Tuning an antibody Fv against a DUF4254 domain-containing protein

A glutamate sits in the middle of a short acidic loop, with an aspartate close by on either side. This loop and the helices that flank it form the site considered here, on a DUF4254 domain-containing protein from an unclassified Actinomadura. All structures and binding outcomes described below come from calculation, not from measurement.

The target sequence is: MGNPPTTGLTAETRELLTLIRDALDLPYAATPDGHERRKLLRNDNATRVVATLERVLEDETDLAIEVRVLRTILATDPVDYVTKDGEAGR

The starting antibody Fv is: VH: EVQLQQSGPELVKPGASVKISCKASGYIATIKRLNWVKQSPEKSLEWIGEMYIRTRYITYNQNFKAKATLTVDQSSSTAYMQLKSLTSEDSAVYYCARIKRLKKGVKRTAMDVWGTGTTVTVSS VL: DIQMTQSPASLSASVGATVTITCRTSENIKNYLAWYQQRQGKSPQLLVYAASHLADGVPSRFSGSGSGTQYSLKINSLQSEDVARYYCQHSVLYPFTFGGGTQLEIK

The two are predicted to dock like this:
């Protein structure tokens, strides 16, 4: 079950925004090495998100395609560090 | 109109590296997405990868990830592709190409400007 | 990766004929399809984008059609300058892939 709908968002727009959030808001790492990996992955994901936004804003692509692109990227380049279970911003 | 001028032919030995240049007429940062393509008799046309020039973000074809490195020097308006550990299978013509949306309201892109091509010959 | 199957591999026809080259894809590419012409010794040039839109400067005797998994390039009133190799290419997802090409000759 996804988040409750917000007024005016289509399903594709909500899904794209969710993937962007998930790409940038990576879980906190449990170790110093994990923290460094988190920083690098977040920076890579920010660049990927900018590329997606450029294509959408330039009317180069459909939102459904960009959802598939980001989902694929996140699945093939996942969080690979040990995370702090259940802790944010401590 | 943008033109893409590539470096001249290369004759190289196996195991060496080569760096191919692609110089844009005008300012290369007006090109948003630059692609590289290999043309060989065996596999015809193969997409190597794409660089977003402004951010330097690169997507490689997995088959070329260990072979090719894409870079750009904005001050010289030139993009580069380096090929390493050359073998006879790397002998081909290599192109750079701009991909962009060609018509407002049409949500599709194509490679509308191609470079002049660079022939790489790896001696056996 | 999306497979692009182009046919025929070679084609010979008389000046004035109408010829059709086809491109079949392993999945729906939603008209993210381009056609390129490459004359001997030259770089490829864009003919058609978005499956059916003619690039600027391309003669109107060229046309693209199709949808889903099957696309065609049609050349009406074939001219001698149309001797070239033709490629389809999709840009729907990475990696982008090309068809194997079709060599067109005048007989």
């Amino acid at each position: 079950m996804g988040n409750p709908p917000t007024t005016g968002l289509t399903a594709e727009t909500r899904e794209l925004l969710t993937l962007i959030r998930d790409a940038l808001d990576l879980p906190y790492a449990a170790t110093p090495d994990g923290h460094e990996r988190r920083k690098l992955l977040r920076n890579d994901n920010a660049t990927r998100v900018v590329a997606t936004l450029e294509r959408v804003l330039e009317d180069e692509t459909d939102l459904a395609i960009e959802v598939r692109v980001l989902r694929t990227i996140l699945a093939t380049d996942p969080v690979d560090y040990v995370t702090k279970d259940g802790e944010a911003g401590r | 109109e943008v033109q893409l001028q590539q470096s001249g032919p290369e004759l190289v030995k196996p195991g060496a590296s080569v760096k191919i240049s692609c110089k844009a007429s005008g300012y290369i940062a007006t090109i948003k997405r630059l692609n590289w393509v290999k043309q060989s008799p065996e596999k015809s046309l193969e997409w190597i990868g794409e660089m977003y020039i402004r951010t330097r973000y690169i997507t490689y074809n997995q088959n070329f990830k260990a072979k090719a490195t894409l870079t750009v020097d904005q001050s010289s308006s030139t993009a580069y592709m380096q090929l390493k550990s050359l073998t006879s299978e790397d002998s081909a013509v290599y192109y750079c190409a701009r991909i962009k949306r060609l018509k407002k309201g049409v949500k599709r892109t194509a490679m509308d400007v191609w470079g002049t091509g660079t022939t790489v010959t790896v001696s056996s | 990766d999306i497979q692009m199957t182009q046919s025929p591999a070679s084609l010979s026809a008389s000046v004035g004929a109408t010829v059709t080259i086809t491109c079949r894809t392993s999945e729906n590419i939603k008209n993210y399809l381009a056609w390129y012409q490459q004359r001997q010794g030259k770089s490829p040039q864009l003919l058609v984008y978005a499956a059916s839109h003619l690039a600027d400067g391309v003669p109107s005797r060229f046309s693209g059609s199709g949808s889903g998994t099957q696309y065609s390039l049609k050349i009406n009133s074939l001219q001698s300058e149309d001797v070239a190799r033709y490629y389809c290419q999709h840009s729907v997802l990475y990696p982008f892939t090309f068809g194997g090409g079709t060599q067109l000759e005048i007989k």

Binder residues carry the prefix VH or VL and are numbered sequentially along each chain, not by an antibody scheme. In the starting model, basic side chains from CDR-H1 and CDR-H3 meet the target's acidic E58, D59, E60 and D62. CDR-H2 lies along the helix bearing target T47 to E58, while VL reaches target I65 and R68 on the other helix. Each mutant is compared with the parent sequence, meaning the best design up to that point.

The first mutant is VH K107R. The lysine, in CDR-H3, rests against target D59 and T61 and forms a salt bridge with D59. Computed binding goes down, and the lysine is kept. The mutant cannot be placed reliably on the target, so its contacts are unknown. Since arginine preserves the charge, the size or shape of the side chain may also matter here.

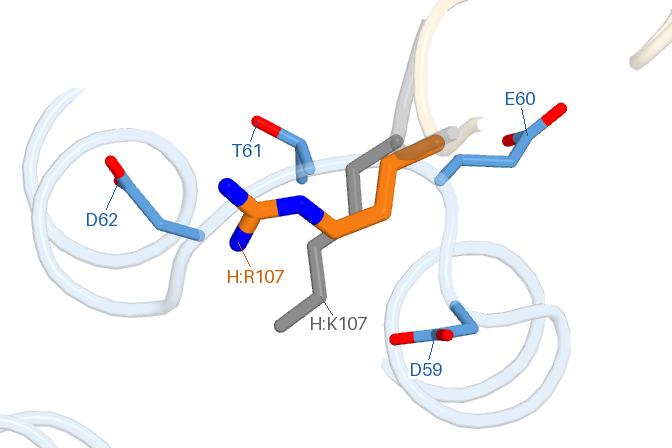
VH K107R is shown with the old side chain in gray, the new one in orange, and target D59, E60, T61 and D62 in blue. Dashes in these pictures mark polar contacts in a single prediction; the text counts only contacts that most of the models share.

VH K107E reverses the charge of the same lysine, the partner of target D59. This mutant underperforms in silico by a wide margin and is set aside. Again there is no trustworthy pose, but a carboxylate would forfeit the salt bridge and probably be repelled by the acidic loop.

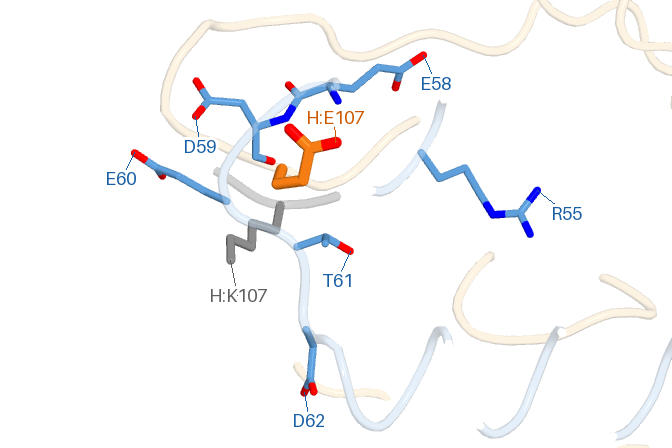
VH K107E is shown with target R55 and the stretch from E58 to D62.

VH T55A shortens a CDR-H2 threonine that only grazes target T47 and V50. Computed binding is about the same, and the parent sequence stands. The alanine makes no persistent contact. Elsewhere, VH Y57 trades target R48 for V50, and VL Y94 gains a hydrogen bond to target R55. The threonine apparently contributes little.

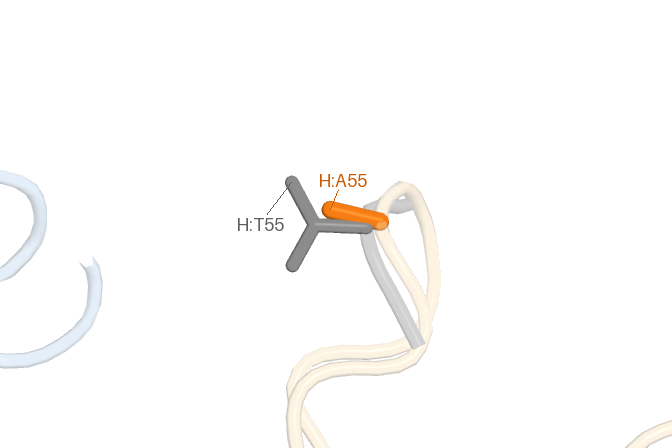
VH T55A is shown with the old binder laid onto the new pose and no target residue near enough to draw.

VH G105L adds a side chain to a CDR-H3 glycine that brushes target D59. The calculation disfavors the mutation, and it is dropped. No dependable model of the complex emerges to explain why. One possibility is that a bulky hydrocarbon is poorly suited to the edge of a charged loop.

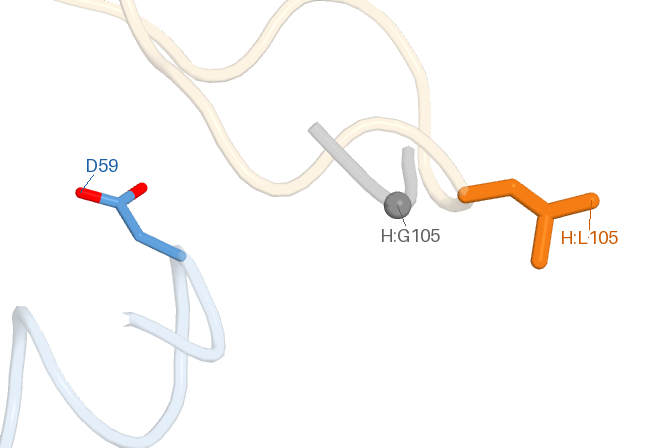
VH G105L is shown with target D59.

In CDR-L3, VL L93D replaces a leucine that lies against target R68. The mutant outperforms the parent sequence in silico and takes its place. The aspartate keeps the contact with R68 and adds a salt bridge to it, touches target V69 and T72, and hydrogen-bonds to T72. Leucine could offer only nonpolar surface, so the match to a charged and a polar neighbor probably explains the gain. The wider interface also shifts: VH K65 pairs with target D77 and VH Y57 reaches target I73, while VH R33 loses its salt bridge to target E60.

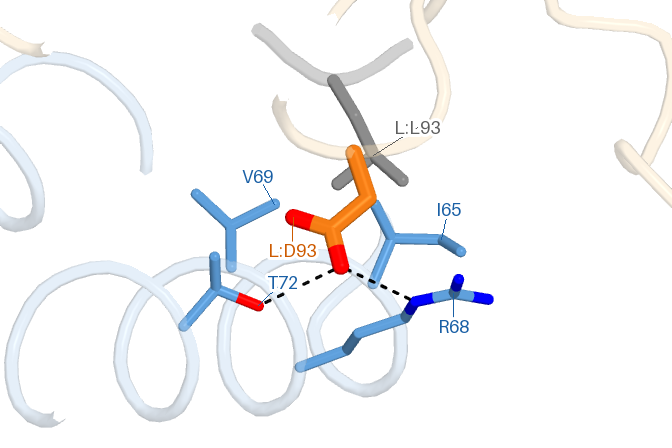
VL L93D is shown with target I65, R68, V69 and T72.

VH T55V exchanges a hydroxyl for a methyl group on the threonine that now skims target T47, V50 and E54. Computed binding goes up, and the valine joins VL D93 in the parent sequence. It settles against target V50, and nearby VH Y57 picks up contact with target A51. Valine is likely both nonpolar and large enough to make a hydrophobic contact that alanine cannot reach.

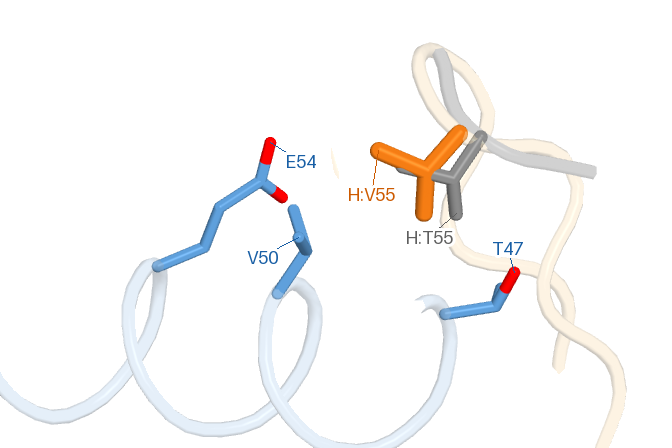
VH T55V is shown with target T47, V50 and E54.

VH V55G removes the side chain that meets target V50. The mutation is predicted to destabilize the complex, so the valine stays. Glycine manages only a glancing contact with target T47. The lost hydrophobic packing is the simplest explanation, although a more flexible backbone could add to the cost.

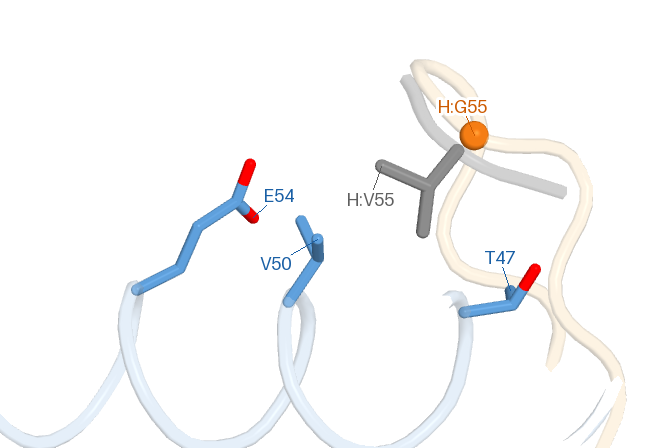
VH V55G is shown with target T47, V50 and E54.

VL D93W puts a large aromatic ring in place of the aspartate that engages target R68, V69 and T72. Computed binding goes down sharply, and the aspartate is retained. Tryptophan leans on target I65 and R68 but makes neither the salt bridge nor the hydrogen bond to T72. The pairing of VH K65 with target D77 also disappears, and new salt bridges at the acidic loop do not appear to compensate. Taken with the original leucine, this suggests that polar complementarity counts for more here than hydrophobic bulk.

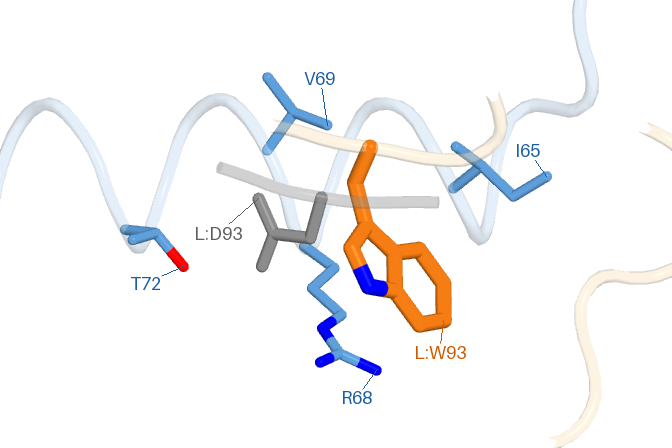
VL D93W is shown with target I65, R68, V69 and T72.

VH Y57F+G105N alters two loops together. The tyrosine lies across target T47, R48, A51 and I73, while the glycine now just reaches target E60. The double mutant is favored by the calculation and becomes the parent sequence. Phenylalanine keeps the same neighbors, asparagine has no lasting target contact, and VH K65 adds packing against target D77. The tyrosine hydroxyl seems dispensable, but these contacts do not clearly explain the gain, and neither mutation can be credited alone.

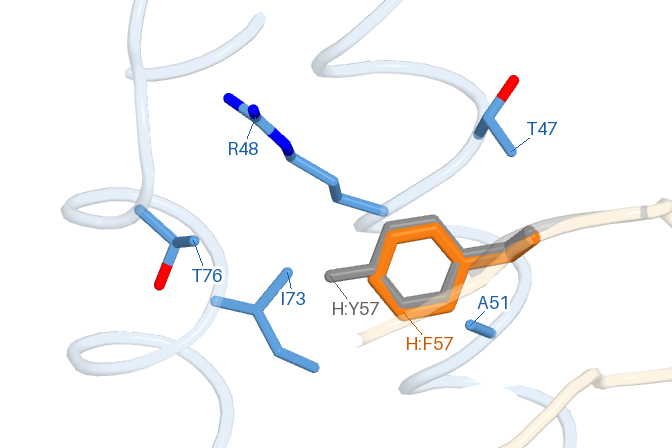
VH Y57F is shown with target T47, R48, A51, I73 and T76.

VH T109R introduces a long, basic side chain where a CDR-H3 threonine sits against target E60. The mutant underperforms in silico and is not kept. The arginine leaves E60, lies against target R55 and forms salt bridges with target E58 and E66. Meanwhile, packing is lost between VH K32 and target E58, VH Y52 and target R55, and VH V55 and target V50. The new ion pairs seem to be worth less than the fit they disturb.

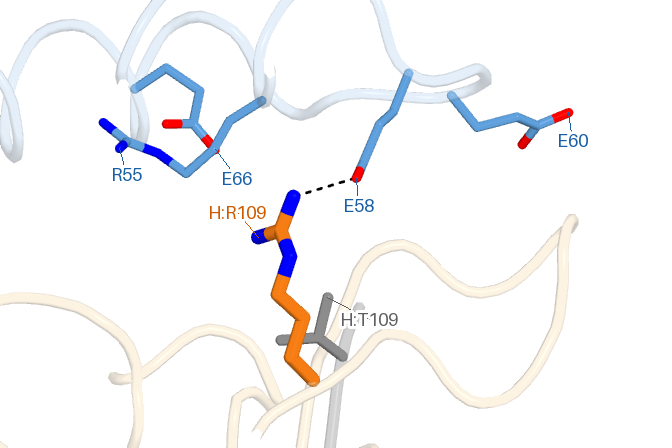
VH T109R is shown with target R55, E58, E60 and E66.

VH L102K places a charge at a CDR-H3 position with no regular target contact. The calculation disfavors it, and the leucine remains. The lysine only grazes target E58. Salt bridges appear from VH R101 to target E58 and from VL K30 to target D62, but VH R101 loses its hydrogen bond to the target D59 backbone. These mixed changes give no clear cause, though the leucine may help to shape its own loop.

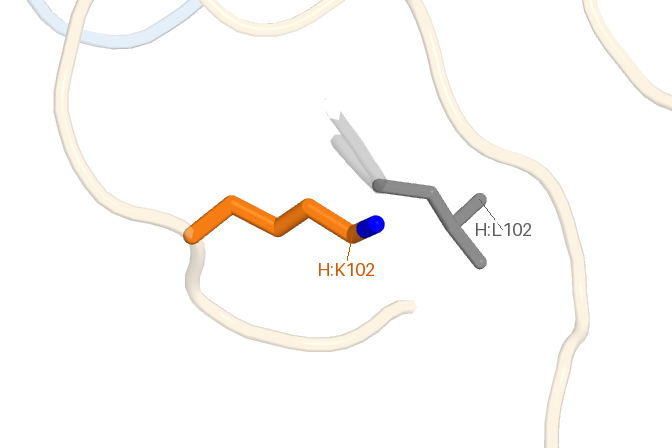
VH L102K is shown with the old binder laid onto the new pose and no target residue near enough to draw.

VH K32R+T109L changes the CDR-H1 lysine that touches and pairs with target E58, along with the threonine beside target E60. Computed binding holds roughly level, and the parent sequence is unchanged. The arginine still touches E58 but forms its salt bridges with target E54 and D59, and the leucine rests on D59. The two mutations could each be neutral or could offset one another, which this mutant alone cannot distinguish.

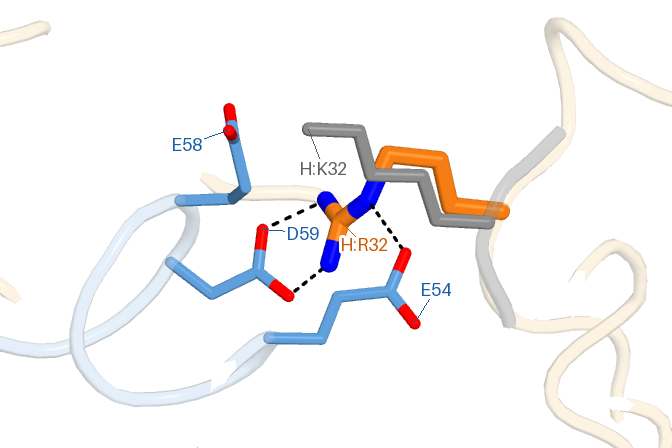
VH K32R is shown with target E54, E58 and D59.

VH R56G+R101K replaces two arginines. The first has no stable target contact, whereas the second touches target D59 and hydrogen-bonds to the backbone of E58 and D59. The calculation has no real preference, so neither mutation is adopted. The glycine brushes target T47, and the lysine preserves the backbone bonds while also touching target E60. A lysine amino group can evidently stand in as the donor in this model.

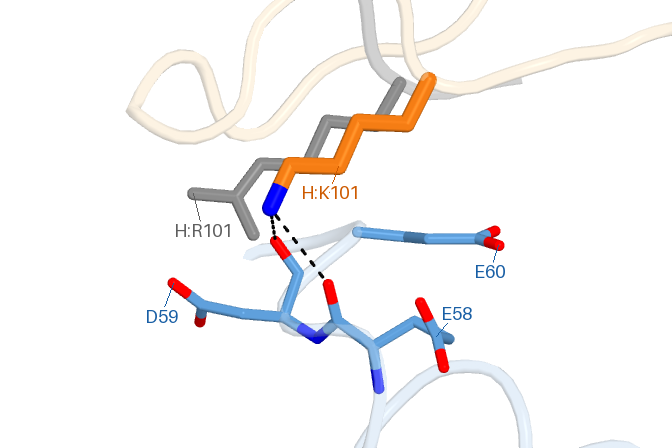
VH R101K is shown with target E58, D59 and E60.

VH T109L is next made alone, replacing the threonine that contacts target E60. Computed binding goes down, and the threonine stays. The leucine scarcely reaches target D59, and, as with arginine at this position, VH K32 and VH V55 lose their packing on target E58 and V50. A larger side chain may unsettle the fit. The comparison with VH K32R+T109L suggests that VH K32R offsets the cost in that pair.

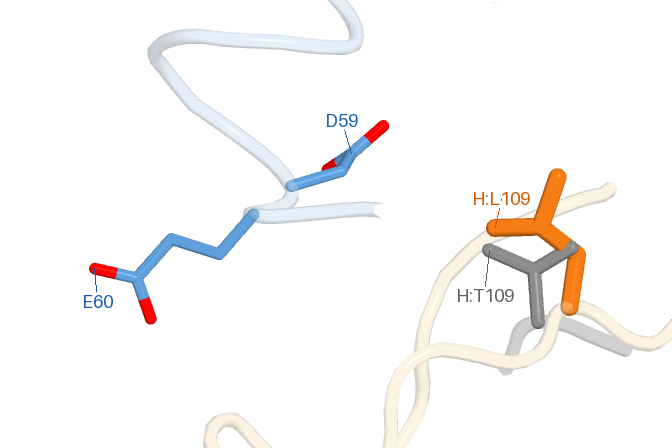
VH T109L is shown with target D59 and E60.

VH R101K, also made alone, replaces the arginine that bonds to the backbone of target E58 and D59. The mutant performs about like the parent sequence in silico and is not carried forward. Lysine again keeps those bonds and touches target D59 and E60, so either basic residue appears to serve. By inference, VH R56G has little effect in the earlier pair.

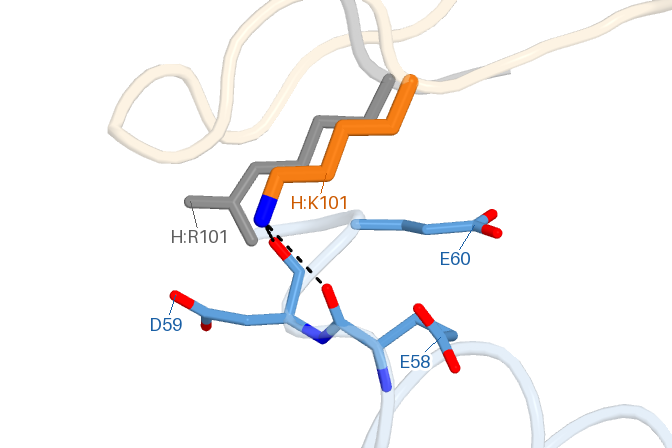
VH R101K is shown with target E58, D59 and E60.

VH Y52R replaces a CDR-H2 tyrosine that lies against target A51 and R55. The mutation is predicted to destabilize the complex severely and is discarded. No reliable pose is available to inspect. Plausibly, the change both removes a flat packing surface and brings a positive charge up to target R55, a reminder that this site is not uniformly acidic.

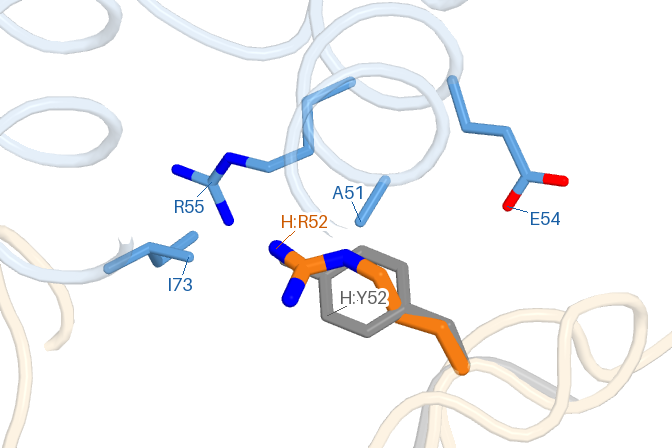
VH Y52R is shown laid onto the earlier design's pose, with target A51, E54, R55 and I73.

VH V55H substitutes a polar ring for the valine that touches target V50. This mutant underperforms in silico, leaving the valine in place. Histidine keeps the V50 contact and both touches and hydrogen-bonds to target E54, but VH K32 loses its packing on target E58. The added bond may not repay the cost of accommodating a larger group and stripping water from it.

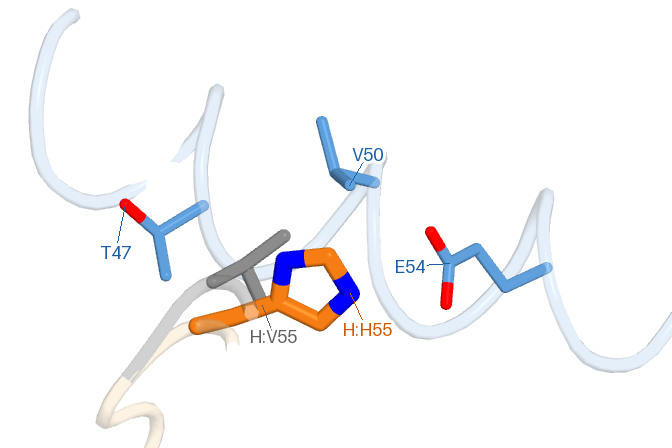
VH V55H is shown with target T47, V50 and E54.

VH K32R + VL H53N changes the lysine paired with target E58 and a CDR-L2 histidine that makes no consistent target contact. Computed binding is essentially unchanged, and the parent sequence is kept. The arginine stays against E58 while moving its salt bridge to target D59, and the asparagine finds no steady partner. Exchanging one acidic neighbor for another seems to bring little net benefit.

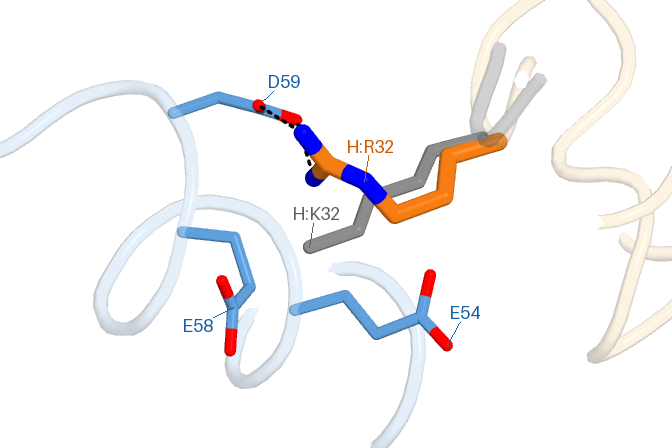
VH K32R is shown with target E54, E58 and D59.

The best design overall carries VH T55V+Y57F+G105N and VL L93D. It far outperforms the starting Fv in silico, although its interface is predicted with only moderate confidence.

Its sequence is: VH: EVQLQQSGPELVKPGASVKISCKASGYIATIKRLNWVKQSPEKSLEWIGEMYIRVRFITYNQNFKAKATLTVDQSSSTAYMQLKSLTSEDSAVYYCARIKRLKKNVKRTAMDVWGTGTTVTVSS VL: DIQMTQSPASLSASVGATVTITCRTSENIKNYLAWYQQRQGKSPQLLVYAASHLADGVPSRFSGSGSGTQYSLKINSLQSEDVARYYCQHSVDYPFTFGGGTQLEIK

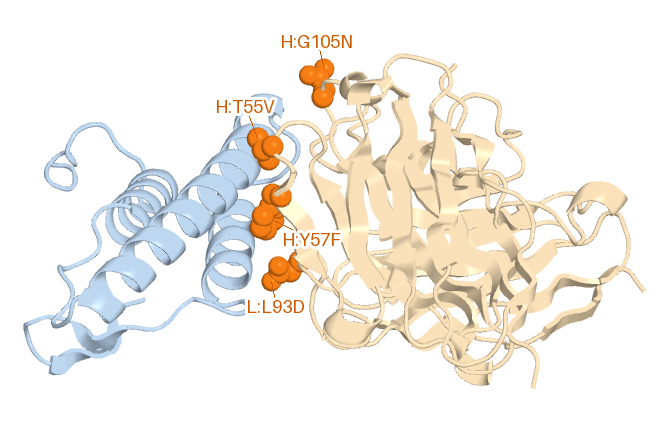
The whole final complex is shown with the target in pale blue, the binder in pale orange, and the side chains that differ from the start as orange spheres.

Against this target, the predictions favor basic side chains around the acidic loop and the adjoining helix. In the final model, VH R54, K32, K107, R33 and R108 pair with target E54, E58, D59, E60 and D62, respectively, although only VH K32 and K107 among these are probed by mutation. Lysine is preferred at VH 107, while lysine or arginine at VH 101 can bond to the target backbone.

Along the helices, the predictions favor close packing and a well-placed acid. That means tyrosine at VH 52 against target A51 and R55, a compact hydrophobic valine at VH 55 against target V50, and an aromatic ring at VH 57 across target T47, R48, A51 and I73. Aspartate at VL 93 complements target R68 and T72, with VL E27, Y32, V92 and Y94 making further contacts on that helix.

The calculations disfavor an acid at VH 107, arginine at VH 52 and tryptophan at VL 93 most strongly. They also count against glycine or histidine at VH 55, leucine at VH 105, and larger side chains introduced alone at VH 109. Extra positive charge at VH 102 or 109 lowers computed binding despite the acids nearby, so a new salt bridge is best judged together with the contacts it displaces.